The target is the bacterial ribonuclease VapC.

Target sequence: MGRAVPGDPVGDLILVDTSAYFALVDKSDRHHSSAVAFIRSNIVLLATTDLTLVETLNLVRARLGHSHAVRLGRQLLNPALTTVLKVSDEDMAQGWRLFQRYLDKDFSFTDCTSFALMERLRITTAFAFDLHFHQYGRFTIVP

Starting nanobody binder, numbered sequentially rather than by an antibody scheme: EVQLVESGGGVVQPGGSLRLSCVASRIISRLQLVAWYRQTPGNQRDWLATIYINGRTNYADSVKGRFTVSRDNAKNTVYLQMNSLRPEDTALYYCRDLTNDYWGQGTLVTVSS

Backbone model:
Amino acid sequence: MGRAVPGDPVGDLILVDTSAYFALVDKSDRHHSSAVAFIRSNIVLLATTDLTLVETLNLVRARLGHSHAVRLGRQLLNPALTTVLKVSDEDMAQGWRLFQRYLDKDFSFTDCTSFALMERLRITTAFAFDLHFHQYGRFTIVP
Amino acid sequence: EVQLVESGGGVVQPGGSLRLSCVASRIISRLQLVAWYRQTPGNQRDWLATIYINGRTNYADSVKGRFTVSRDNAKNTVYLQMNSLRPEDTALYYCRDLTNDYWGQGTLVTVSS
């Protein structure tokens, strides 16, 4: 597992995946208690991507209903509470290459853009419960 | 509309100092993750320094000890203080908002005797 080296553009952030947001919002999720405990103890700045934000709100609306999605959206769309990183054209292009390369993995395109963005910004840690972040193998996964 | 404006470039002798500014327009309510880059003709932009949301900073080895990045949140401005300038520091200097992926237009620094 690689770690941040001298000269990194961004080295002290945790990128939050859809699976983590869902676990935080859905009290019946098997990871809910773990997700809440992590948030309560965490002192590292959290960020997500604009594509992850879209995916997360759509999933929460579909699974838990409109009111849950609105409550979460108020947090994610408030810059004082959540840093949302824009997936750049560069990230989109690299994400597309990753999506094509990993024939034997079930990575979504959103996952691949998150991987590309994390590598470009040298963000080494993700808050996720999804197997795909582990399978990619380039990041530390918390909790 | 222009989202980031660099200023403070100019001509300076070797060993001299300059302070660059990167000012965000009102469309960016608060700068969060900002980096400085430089570019010489025919080359890619080289990363120099980053200032994080929490105030931490990182530097490329080529400028560590000579350049300092800082921020003034009340003015929504990030600075690059450049000391002990060398002829190889001659370049077009850019700031980049890493959160929103905006680039400034650049400010020229020339180090020559």

Every structure and effect on binding here is a computed prediction, presumably a reasonable guess, and none has been measured.

## Candidate 1: T50K

Q: What does T50K, in the binder's CDR2, do to the starting design, our first baseline?

A: It is predicted to be harmful. T50 hydrogen-bonds to the backbone of target P9, whereas the lysine version cannot be placed reliably on the target. A long, charged side chain may not fit where the short hydroxyl group does. T50 stays.

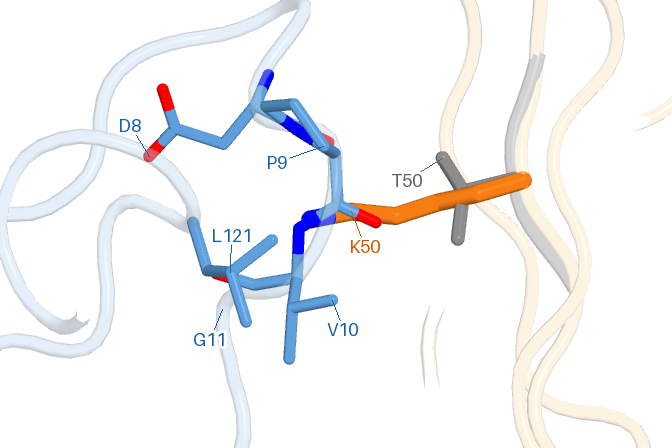
T50K laid onto the earlier pose, with the old side chain gray, the new one orange, and target residues including P9 and V10 blue. In every panel, a dashed line is a polar contact in that particular model; the description keeps to bonds found in a majority of the models.

## Candidate 2: I53T/N100R

Q: How does I53T/N100R, spanning CDR2 and CDR3, fare?

A: Predicted affinity is about the same, so the baseline stands. I53 rests against target L45, which threonine only grazes. Position 100 hardly reaches target K86 in either form, though binder D101 gains a salt bridge to target R120. The changes may offset each other, or each may matter little.

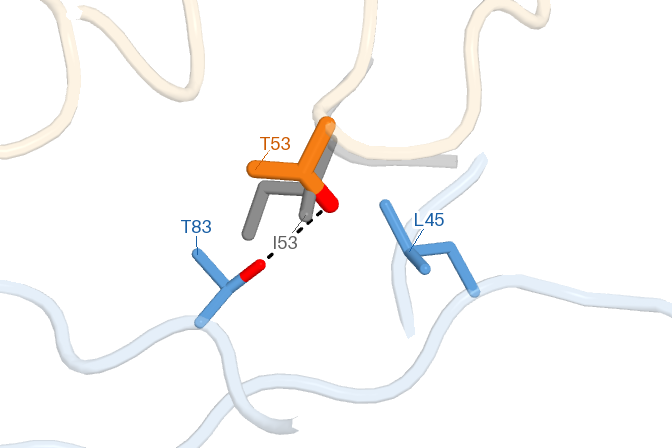
I53T beside target L45 and T83, with the old binder laid onto the new pose.

## Candidate 3: Y59V/N100K

Q: And Y59V/N100K, in the same two loops?

A: The pair is predicted to be harmless, but brings no gain and is not kept. Neither residue at 59 holds a lasting target contact, and K100, like asparagine, only brushes target K86. The bridge from binder D101 to target R120 appears again, still without net benefit.

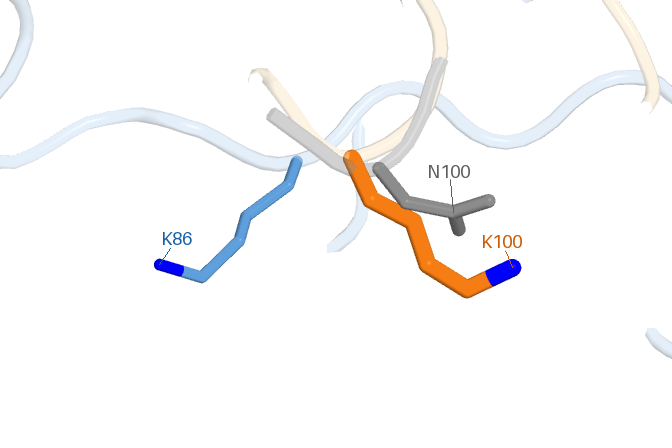
N100K beside target K86.

## Candidate 4: I53D

Q: What if I53D puts a negative charge in CDR2?

A: Predicted affinity hardly moves, and I53 stays. Packing against target L45 gives way to a faint contact with target P79, which suggests that this hydrophobic contact is dispensable.

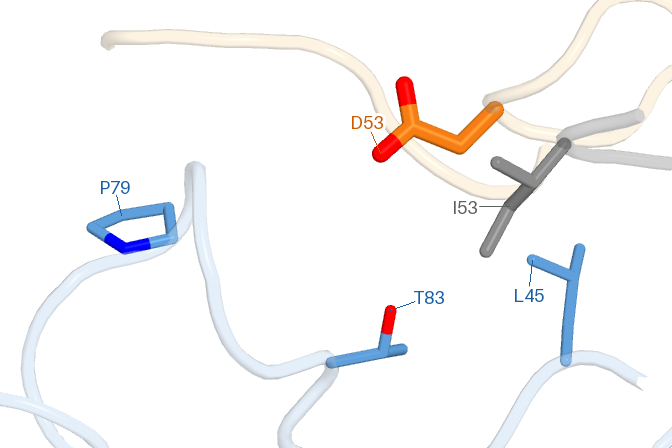
I53D with target L45, P79 and T83.

## Candidate 5: Q32K/L98N

Q: What should we expect from Q32K/L98N, in CDR1 and CDR3?

A: Predicted affinity is much higher, and this becomes the baseline. Position 32 trades a hydrogen bond to target T83 for one to the backbone of target P79. N98 keeps leucine's contact with target L121, while its polar amide allows a hydrogen bond to target R120. The binder shifts, and its L33 also meets target L121. We cannot divide the credit between the mutations.

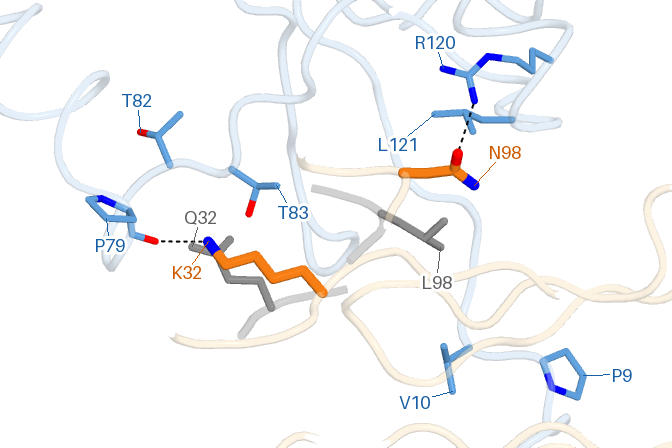
Q32K/L98N with target residues including P79, T83, R120 and L121.

## Candidate 6: K32L/D101F

Q: Suppose K32L/D101F replaces charges in CDR1 and CDR3 with hydrophobic groups?

A: This is predicted to be very harmful, and the baseline holds. K32 bonds to the backbone of target P79, and D101 lies against target K86 and S88; the candidate has no dependable pose. Leucine cannot donate that bond, and phenylalanine may suit those polar neighbors poorly. Either mutation could be responsible.

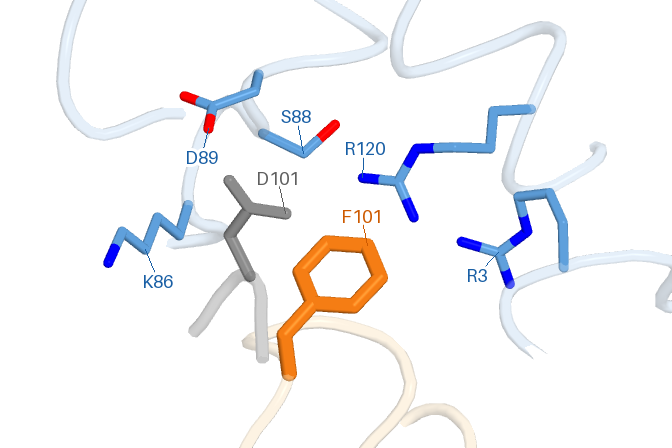
D101F among target residues including K86, S88 and R120.

## Candidate 7: Y52I/R56S

Q: What happens when Y52I/R56S shortens two CDR2 side chains?

A: The pair is predicted to be helpful and joins the baseline. Y52's hydrogen bond to the backbone of target L121 is replaced by I52 packing against target D12. S56 still touches D12, with a hydrogen bond in place of arginine's salt bridge. The pose shifts, and binder I53 loses its packing on target L45. Together, the smaller residues may let the loop settle better around D12.

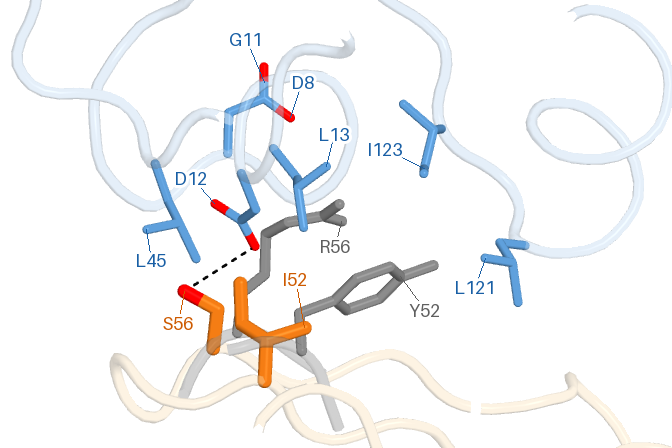
Y52I/R56S with target residues including D12, L45 and L121.

## Candidate 8: N58G

Q: How about N58G, which removes a CDR2 side chain altogether?

A: Predicted affinity is higher, and G58 is carried forward. Asparagine only skims target R122, and glycine only skims target D8. Next door, however, binder Y59 gains a backbone hydrogen bond to D8. Glycine's small size or flexibility probably permits that approach.

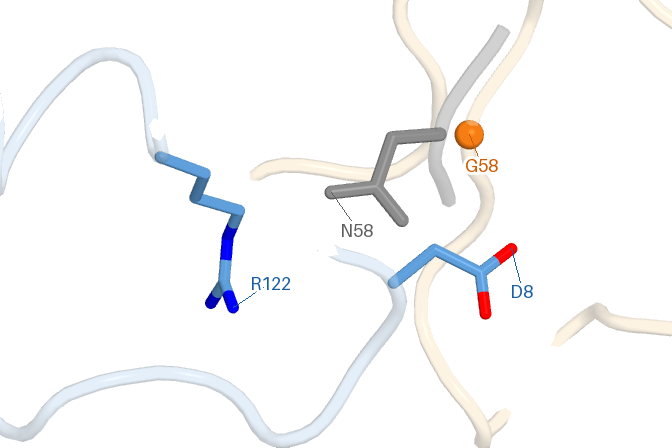
N58G with target D8 and R122.

## Candidate 9: G58D/N98Y

Q: Where does G58D/N98Y, in CDR2 and CDR3, take us?

A: To a far lower predicted affinity, so neither mutation is kept. In the baseline, G58 lies near target D8, and N98 engages target R120 and L121. The candidate's placement is too uncertain to read contacts from. Aspartate might repel D8, or tyrosine might crowd the space that asparagine fits.

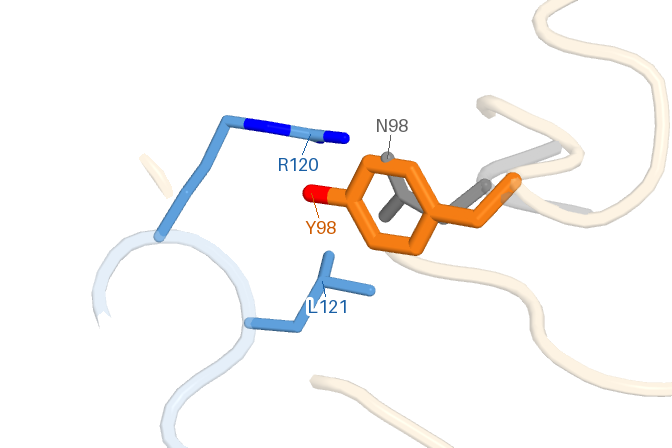
N98Y beside target R120 and L121.

## Candidate 10: D101R

Q: What does reversing a CDR3 charge with D101R do?

A: It is predicted to be strongly harmful, and D101 remains. Aspartate sits against target K86 and S88, while arginine yields no trustworthy arrangement of the complex. A bulkier, positive group plausibly sits badly near target K86 and R120.

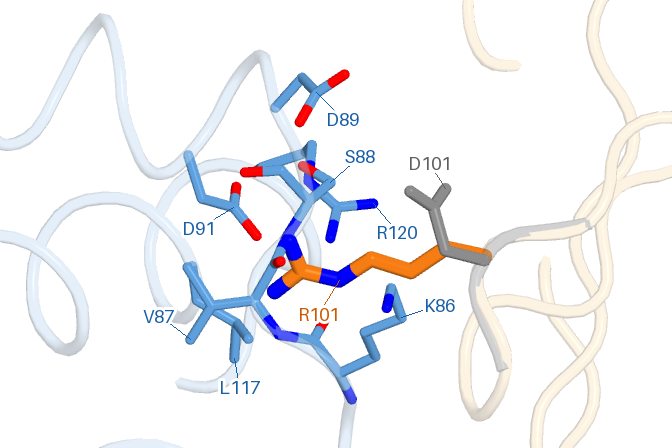
D101R laid onto the earlier pose, with target residues including K86, S88 and R120.

## Candidate 11: I52F

Q: How does an aromatic ring in CDR2, through I52F, compare?

A: Predicted affinity is much lower, so I52 stays. Phenylalanine leaves target D12 for target L13, L45 and T83, and binder T50 picks up target V10. Meanwhile, binder S56 loses both its hydrogen bond and its packing with D12. The added contacts apparently cannot repay that loss.

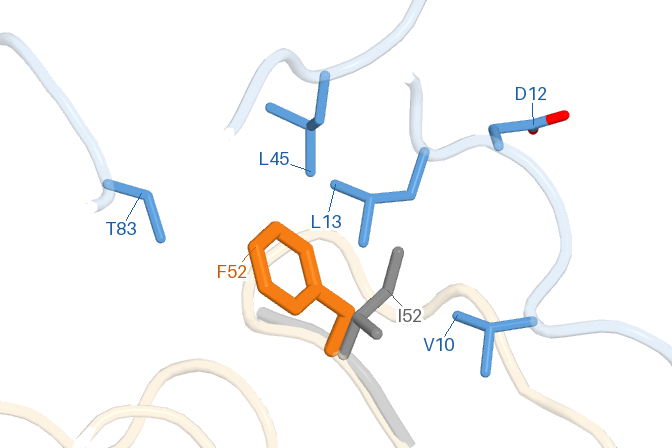
I52F with target V10, D12, L13, L45 and T83.

## Candidate 12: K32D

Q: What follows if K32D flips the charge at this CDR1 position?

A: The mutation is predicted to be harmful and is dropped. Aspartate still touches target T83 and hydrogen-bonds to it, but lysine's bond to the target P79 backbone is gone. Binder R30 bonds there instead, and binder L33 moves from target L85 to L121. Lysine's reach and donor group seem hard to replace.

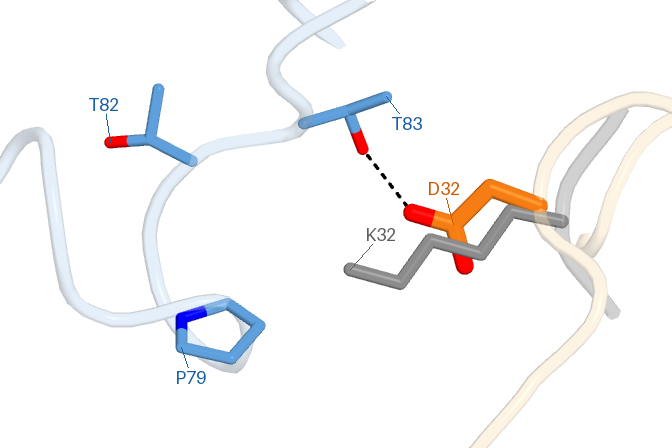
K32D with target P79, T82 and T83.

## Candidate 13: I52A/S56A

Q: What about trimming CDR2 further with I52A/S56A?

A: Predicted affinity falls a long way, and the baseline is unchanged. I52 and S56 both engage target D12. A52 merely grazes target L45, and A56, lacking a hydroxyl, only skims target V10, G11 and D12. Binder T50 gains contact with V10, but as with I52F, loosening the hold on D12 appears costly.

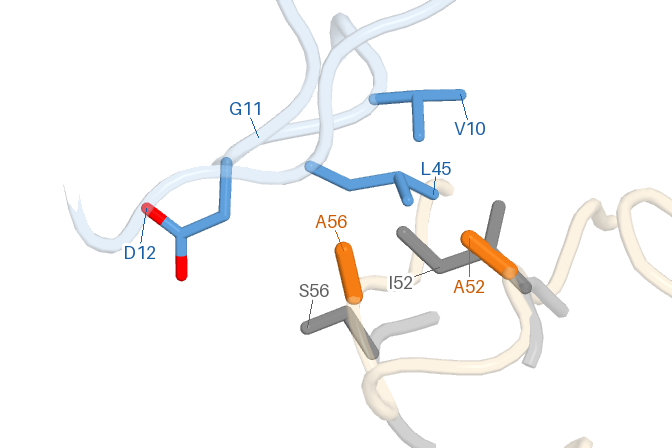
I52A/S56A with target V10, G11, D12 and L45.

## Candidate 14: G58E

Q: What does G58E, a long acidic side chain in CDR2, bring?

A: Lower predicted affinity, so G58 stays. Glycine makes little contact, whereas glutamate packs and forms a salt bridge with target R122, and the shifted pose brings binder L33 onto target L121. But binder W47 leaves target G7, and the hydrogen bonds from binder S56 to target D12 and binder Y59 to target D8 disappear. The bridge seems to cost more than it supplies.

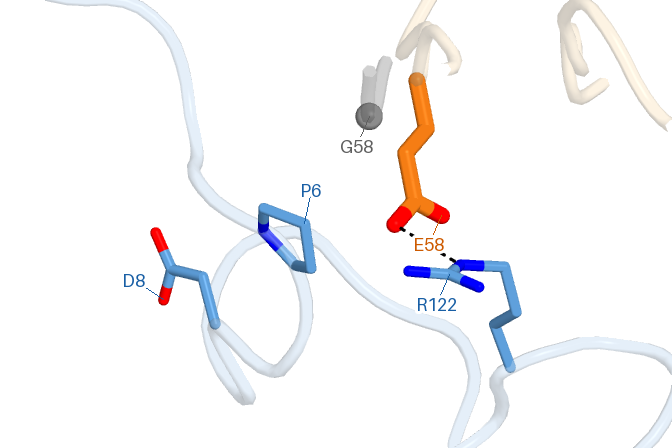
G58E with target P6, D8 and R122.

## Candidate 15: I53E

Q: And glutamate elsewhere in CDR2, with I53E?

A: It is predicted to be harmless, with no gain, and is not adopted. I53 now has only slight contact with target L45, while glutamate packs against it. As with threonine and aspartate, contact from this position seems to count for little.

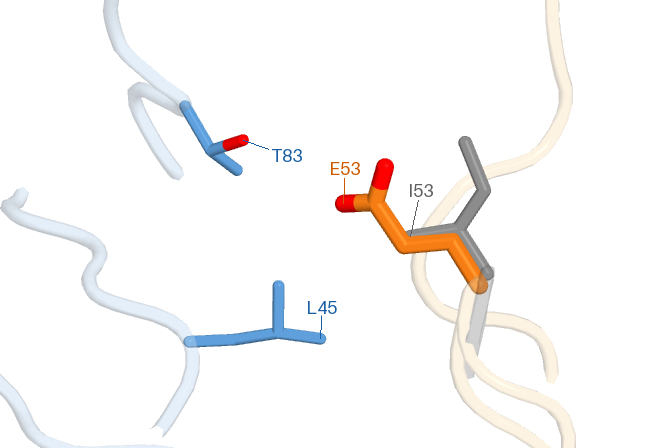
I53E beside target L45 and T83.

## Candidate 16: K32L

Q: What does K32L do in CDR1 on its own?

A: Predicted affinity is lower, and K32 stays. Leucine preserves the packing against target T83 but loses the bond to the target P79 backbone, while binder L33 gains contact with target L121. Together with K32D, this suggests that position 32 benefits from a long, positive hydrogen-bond donor.

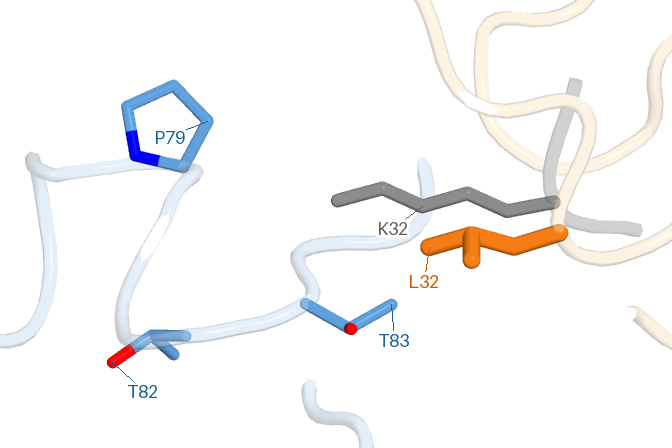
K32L with target P79, T82 and T83.

## What the target asks of a binder

The best design is candidate 8, carrying Q32K/Y52I/R56S/N58G/L98N. Its predicted affinity is far higher than the starting design's, and its interface is modelled with confidence.

Final sequence: EVQLVESGGGVVQPGGSLRLSCVASRIISRLKLVAWYRQTPGNQRDWLATIIINGSTGYADSVKGRFTVSRDNAKNTVYLQMNSLRPEDTALYYCRDNTNDYWGQGTLVTVSS

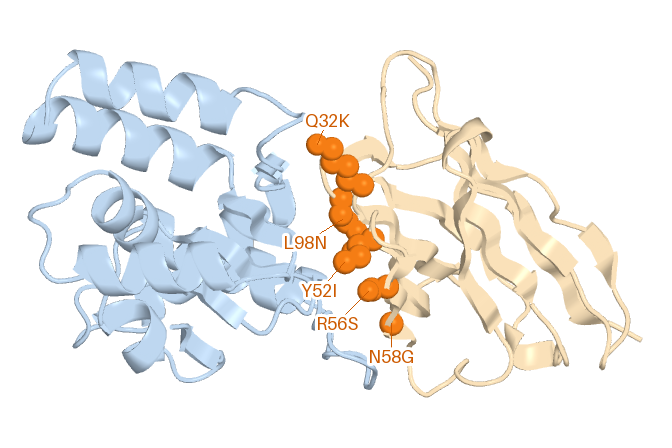
The whole final complex, with the target pale blue, the binder pale orange, and side chains that differ from the start as orange spheres.

In CDR1, the predictions favor lysine at 32, reaching the target P79 backbone, with binder L33 against target L85. In CDR3, they favor a compact polar residue at 98, meeting target R120 and L121, and aspartate at 101 beside target K86 and S88. Binder T99 adds a backbone bond to target K86, and binder R96 a salt bridge to target E90.

In CDR2, they favor a medium aliphatic residue at 52 and a small hydrogen-bonding one at 56, both against target D12. Glycine at 58 appears to let binder Y59 pair its backbone with target D8. Framework residues W47, D61 and K64 also hold the target's V5 to D8 stretch, though none was varied. The preferences at 56 and 98 rest only on paired mutations, and position 53 is tolerant.

The predictions argue against lysine at 50, phenylalanine at 52, alanine at both 52 and 56, an acid at 58, arginine at 101, and leucine or aspartate at 32. They favor preserving the hydrogen bonds to target D8, D12 and P79 over adding contacts that displace them.